# Substitutions in a nanobody against an Aeromonadaceae DUF4376 protein

The starting design was a 117-residue nanobody (VHH) modelled against a DUF4376 domain-containing protein from Aeromonadaceae, possibly just one domain of it. Nothing here was measured: every structure and every effect on binding is a prediction.

Target sequence: MENHKGKTVYNKQTKAERKITELGPIPDTETELAPGPDDVWDETTASWRLDPVAINRHQKAKHAEINTWRDQQEQTPVEHDGHHWDTDAASRARIISVLMAGVMPLDYWTDADNNDQPMTLDQLRELYAAIVQQGGRIHDRQRTMKADVSALTTIEEVQAYPVGWPAEVTA

Starting nanobody: DVQLVESGGGVVQPGGSLRLSCVASGYTVSDLAMGWYRQAPGKEREKVAHILISGFTDYADSAKGRFTISRDESKNTVYLQMNSLRPEDTAAYYCRAVVYDTGEEYWGQGTLVTVSS

The predicted pose of the binder on its target:
Amino acid sequence: MENHKGKTVYNKQTKAERKITELGPIPDTETELAPGPDDVWDETTASWRLDPVAINRHQKAKHAEINTWRDQQEQTPVEHDGHHWDTDAASRARIISVLMAGVMPLDYWTDADNNDQPMTLDQLRELYAAIVQQGGRIHDRQRTMKADVSALTTIEEVQAYPVGWPAEVTA
Amino acid sequence: DVQLVESGGGVVQPGGSLRLSCVASGYTVSDLAMGWYRQAPGKEREKVAHILISGFTDYADSAKGRFTISRDESKNTVYLQMNSLRPEDTAAYYCRAVVYDTGEEYWGQGTLVTVSS
Repeated sequence: MENHKGKTVYNKQTKAERKITELGPIPDTETELAPGPDDVWDETTASWRLDPVAINRHQKAKHAEINTWRDQQEQTPVEHDGHHWDTDAASRARIISVLMAGVMPLDYWTDADNNDQPMTLDQLRELYAAIVQQGGRIHDRQRTMKADVSALTTIEEVQAYPVGWPAEVTA
Repeated sequence: DVQLVESGGGVVQPGGSLRLSCVASGYTVSDLAMGWYRQAPGKEREKVAHILISGFTDYADSAKGRFTISRDESKNTVYLQMNSLRPEDTAAYYCRAVVYDTGEEYWGQGTLVTVSS
């Protein structure tokens, strides 16, 4: 009887690892070859190969990472005229209300650091334009990164793809 | 619909240089993720270099330090500058493009590079 006790084997279908405790030949459902996390068993070569769909799974995961980045950027204050300004929905609604009314309620606007900055109606309009332009840049950046990830051909490339602005991720 | 036309292949001695060009039509090159792949006789096609839509570049280990991929938007062209060529670089070189909006993949017909004395 063959003695393989103590050897590590892997299930060809599930990749489940076990140590052999029985006598006899290794079952046809198992192999001594260790799989990688993205491998599937190939019966024709009696070896592991990269799962043909695994790159798509990793691309979807990277797209989710990009979505998280986008959502964070949309909540980040915008820099304008040397100050940072809140860009959340309530802050934008307050600006829009003033611009539609055509009159400043006060001679200042409070920045993201809670400091009051002198502000005219025309300056508020310039601030709002900066907020809108930043939203456009975030939108374009996340679409570009997703397109880049979709063009990659290996899992290693997908996993290594850096998420962020060009200045933060330039290699 | 994207069309890719490669050029610049030929016969060169070891240590020589070649510059491959891939002219794209049907789409602006800045909206394409582009790369160079090669296939030697009896071998599988392999990546040599790519330049992504963002401008991010990457190279196969065999190409690092010798090859440079670049993009010229004014000519709608991607280049592969190949320096310090070796007999092992002998292959058919193919341009690949992936479209920004659709993800559609296109290949050129290839250009032959032979490195021999």

Numbering runs sequentially along each chain, without an antibody scheme; all residues named above 117 are the target's.

The nanobody sat against a target helix and nearby loops. In CDR2, L52 packed against target D148, L152 and Y161, while I53 and S54 hydrogen-bonded to D148. In CDR3, R96 and V98 met target A151, and Y100 met A147. Framework K47 formed a salt bridge with target E157.

## 1. A33I and I53L

Binder A33, in CDR1, grazed target A151, while I53 rested on A147 and bonded to D148 through its backbone. The binder was changed by A33I and I53L, and what followed was a predicted impairment of binding. The mutant had no reliable pose. Added bulk at 33 or altered branching at 53 may have spoiled the fit.

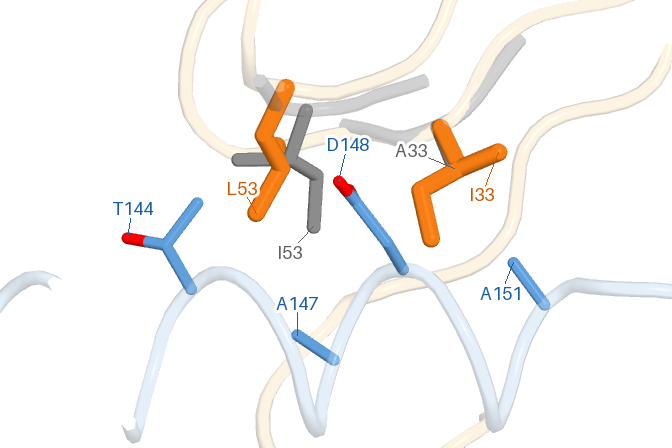
A33I and I53L on the earlier pose near target A147, D148 and A151, with old side chains gray, new ones orange and target residues blue. These views use one predicted model apiece and draw its polar contacts as dashes; a bond that most other predictions lack is treated as absent in the text.

## 2. I53L and D58N

This mutant paired I53L, beside target A147 and D148, with D58N, replacing a CDR2 aspartate near the like-charged target E157. Introduced into the starting design, the pair produced a predicted loss in binding. Its placement was uncertain. Removing a repulsive charge should generally help, so suspicion fell on the leucine.

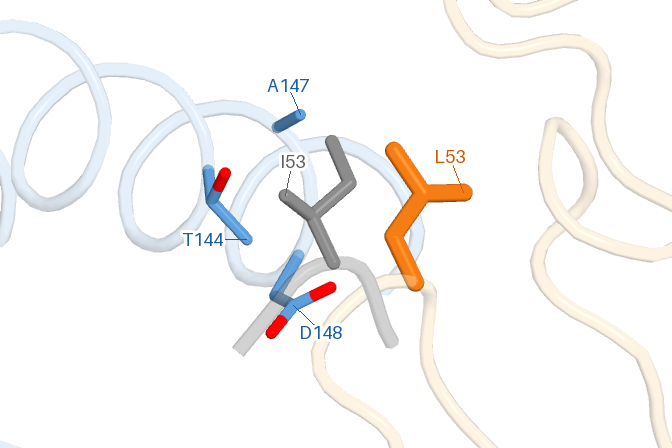
I53L beside target T144, A147 and D148.

## 3. I53L and R96H

Here I53L accompanied R96H, which replaced the arginine hydrogen-bonded to the backbone of target A151. The combination was likely a setback, and no dependable pose emerged. Histidine may have been too short for that bond, but I53L was common to all the losses so far, suggesting that isoleucine's shape mattered.

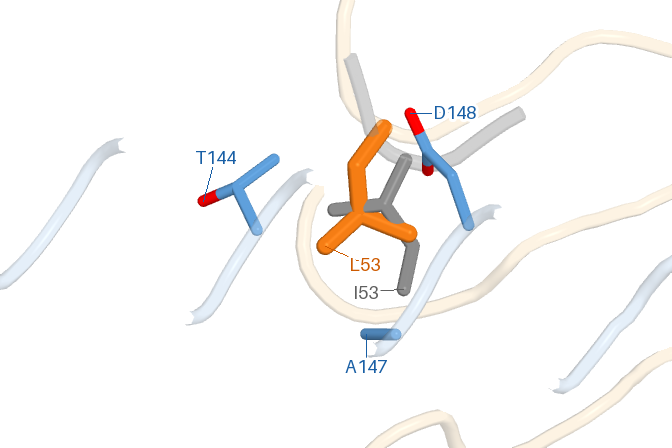
I53L on the earlier pose, near target T144, A147 and D148.

## 4. L52H and I53V

Binder L52 lay against target D148, L152 and Y161, with I53 alongside on A147. Binding was evaluated for L52H with I53V, which were predicted to hurt it. The mutant could not be placed with confidence. A polar ring at 52 and a shorter side chain at 53 could each have weakened the nonpolar packing.

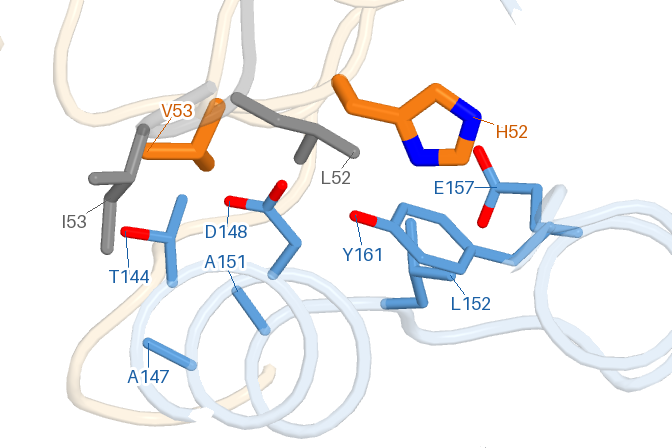
L52H and I53V among target A147, D148, L152 and Y161.

## 5. L52F and F56R

This mutant enlarged L52, beside target L152 and Y161, to phenylalanine and exchanged CDR2's F56, which touched target A171, for arginine. With L52F and F56R, the modelled interaction was undermined, leaving no well-defined pose. A rigid ring may have fitted poorly at 52, or a charge may have been unwelcome at 56.

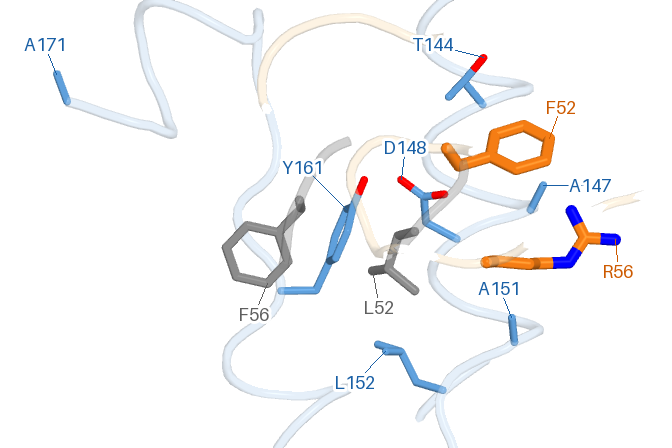
L52F and F56R with target D148, L152, Y161 and A171.

## 6. L32A and Y100K

Binder L32, in CDR1, had no lasting target contact, and Y100 leaned on target A147. With L32A and Y100K in place, the binder was predicted to bind far better, and this became the best design so far.

A32 still made no steady contact, and K100 still packed on A147. The contacts therefore did not explain the gain, and neither substitution could be credited alone.

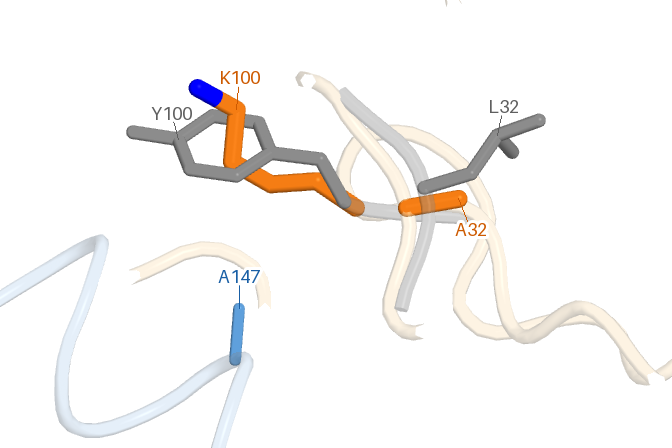
L32A and Y100K, with the old binder laid onto the new pose and target A147 drawn.

## 7. L52Q and S54M

Binder L52 packed on target D148, L152 and Y161, while S54 bonded to D148 through both backbone and side chain. The best design so far was changed by L52Q and S54M, and a large predicted impairment followed. No trustworthy pose remained. Glutamine brought polarity to a largely nonpolar contact, and methionine removed a hydroxyl; either could have been costly.

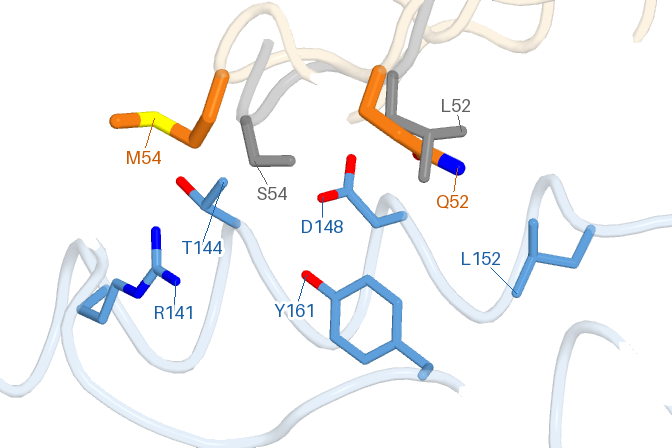
L52Q and S54M on the earlier pose, near target D148, L152 and Y161.

## 8. D58L and V98N

Binder D58 faced target E157, and V98 rested on A151. Introduced into the best design so far, D58L and V98N produced a large predicted loss in binding, with the pose unresolved. Leucine removed the repulsion but offered the glutamate no polar partner, while asparagine probably suited alanine's methyl group less well than valine had.

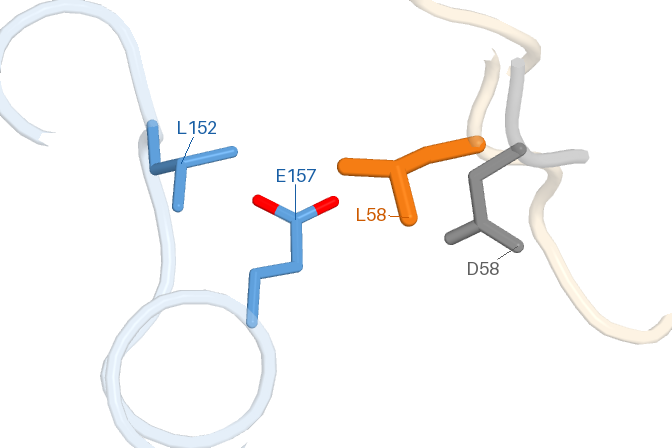
D58L near target L152 and E157.

## 9. S54G and R96V

Binder S54 hydrogen-bonded to target D148, and R96 to the backbone of A151. Substituting S54G and R96V was likely a major setback, and the mutant found no convincing placement. Neither replacement could form a side-chain hydrogen bond, so two polar anchors may have gone with nothing to compensate.

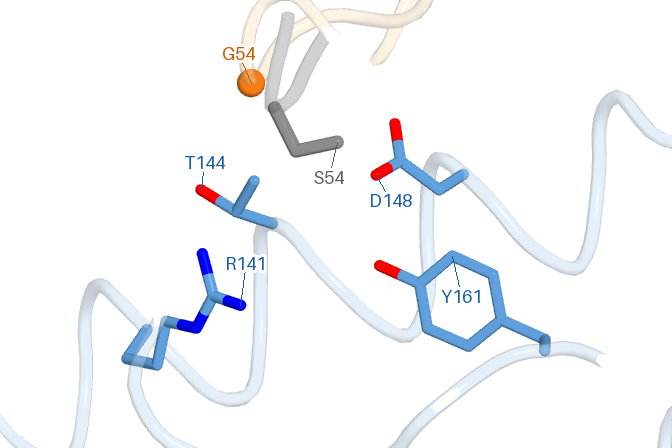
S54G on the earlier pose, near target T144, D148 and Y161.

## 10. S54R and G103F

Binder S54 bonded to target D148, whereas G103, in CDR3, had no consistent contact. Binding was evaluated for S54R with G103F, which were predicted to help it, making this the best design so far.

The pose shifted. R54 kept the backbone bond to D148, packed against target R141, T144 and Y161, and hydrogen-bonded to Y161 and the backbone of P162. F103 covered target R143, K146 and A147. Binder I53 moved its packing from A147 to D148, while K100 left A147 to lie along R143 and form a salt bridge with D140. Together, the added contacts apparently outweighed the repulsion between R54 and target R141.

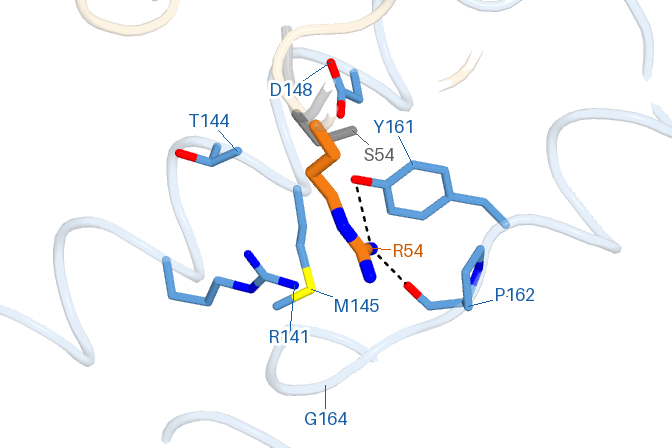
S54R among target R141, T144, D148, Y161 and P162.

## 11. H50T and R54H

Binder H50, in CDR2, only brushed target L152 and E157, while R54 bridged the helix and the loop carrying Y161 and P162. With H50T and R54H, the predicted interaction was severely undermined, and the pose became unreliable. Histidine probably lacked the reach to reproduce arginine's bonds, though H50T may have contributed.

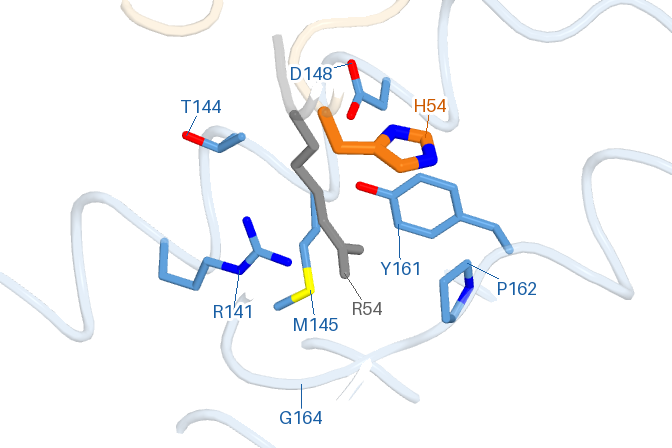
R54H near target R141, T144, D148, Y161 and P162.

## 12. D58N and D101E

Binder D58 still sat near target E157, and D101, in CDR3, bonded through its backbone to target R143. With D58N and D101E in place, the binder was expected to bind better, and this became the best design so far.

N58 hydrogen-bonded to E157, while E101 kept the backbone bond. Turning repulsion into a hydrogen bond was the likeliest reason, although it was not isolated. The earlier loss with D58N may thus have reflected I53L or the different background.

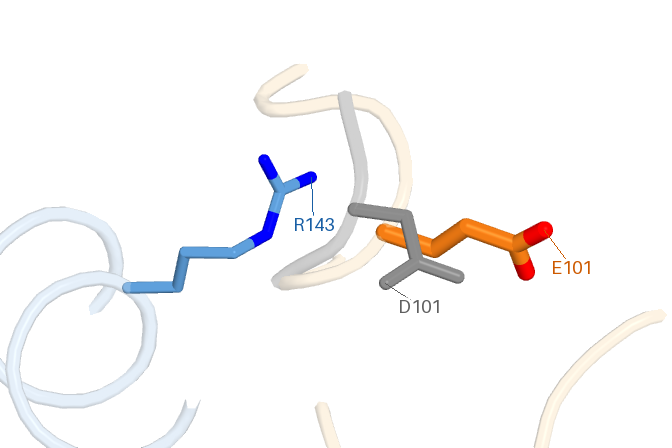
D101E beside target R143.

## 13. H50Y and F56I

Binder H50 lightly touched target L152 and E157, and F56 by now packed on Y161 and P162. The binder was changed by H50Y and F56I, and what followed was a predicted impairment.

Y50 gained packing on target L152, T153 and E157, plus a hydrogen bond to E157. However, I56 held no steady contact, and binder R54 lost its packing on R141 and T144. The ring at 56 seemed worth more than the tyrosine's additions.

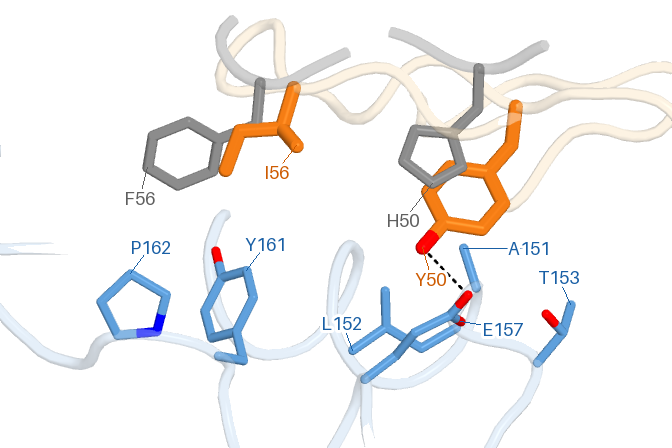
H50Y and F56I with target L152, T153, E157, Y161 and P162.

## 14. K100Y and E101S

Binder K100 formed a salt bridge with target D140, packed along R143 and T144, and hydrogen-bonded to T144. Both it and E101 made backbone bonds to R143. Introduced into the best design so far, K100Y and E101S produced a large predicted loss in binding, with no settled pose. Restoring tyrosine removed the charge that paired with D140, a plausible cause, though serine also removed a negative charge near R143.

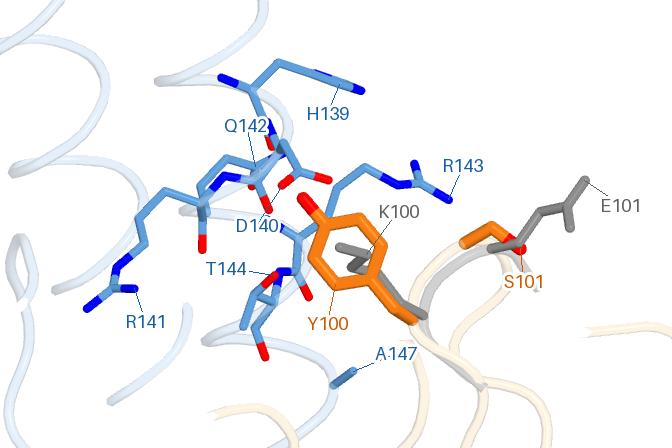
K100Y and E101S on the earlier pose, near target D140, R143 and T144.

## 15. F56I and R96M

Binder F56 lay on target Y161 and P162, and R96 bonded to the backbone of A151. F56I with R96M was likely a major setback.

Neither new residue kept a steady contact, and the pose shifted. Binder K47 lost its salt bridge to E157, and R54 again lost its packing on R141 and T144. That recurrence with F56I suggested that phenylalanine helped position R54, while methionine could not replace arginine's hydrogen bond.

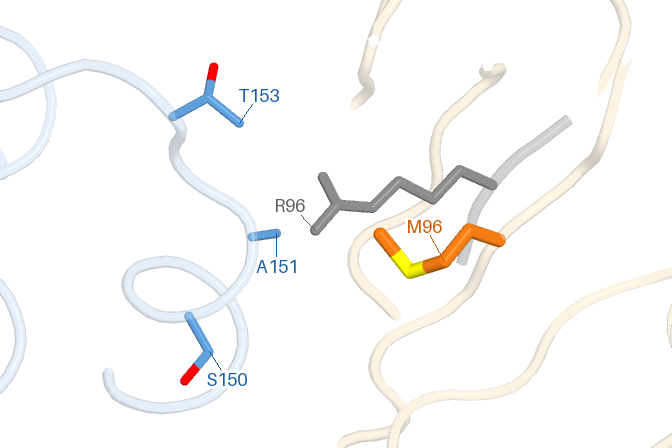
R96M near target S150, A151 and T153.

## What this target wants from a binder

The best design overall was mutant 12, carrying L32A, S54R, D58N, Y100K, D101E and G103F. It had a confidently modelled interface and was predicted to bind far better than the start.

Final nanobody: DVQLVESGGGVVQPGGSLRLSCVASGYTVSDAAMGWYRQAPGKEREKVAHILIRGFTNYADSAKGRFTISRDESKNTVYLQMNSLRPEDTAAYYCRAVVKETFEEYWGQGTLVTVSS

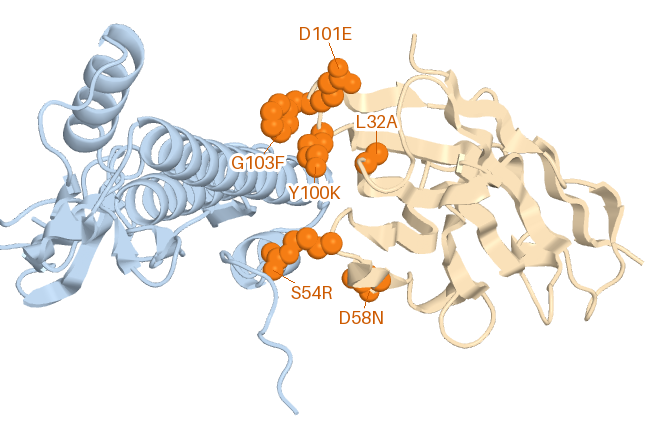
The final complex, with the target pale blue, the binder pale orange and side chains that differ from the start as orange spheres.

The predictions favored a CDR2 with nonpolar L52 and I53 around target D148, a long hydrogen-bond donor at 54 reaching Y161 and P162, and an aromatic ring at 56 against that loop. Near target E157, they favored positive K47 and neutral, polar N58.

In CDR3, they favored arginine at 96 for the backbone of target A151, small nonpolar V98 over A147 and A151, lysine at 100 for D140, and phenylalanine at 103 across R143, K146 and A147. E101 contributed a backbone bond to R143.

Because substitutions came in pairs, these preferences remain inferences. The predictions argued against reshaping binder positions 52 and 53, shortening R54, losing the ring at 56, placing a negative charge beside target E157, or giving up the basic side chains at 96 and 100.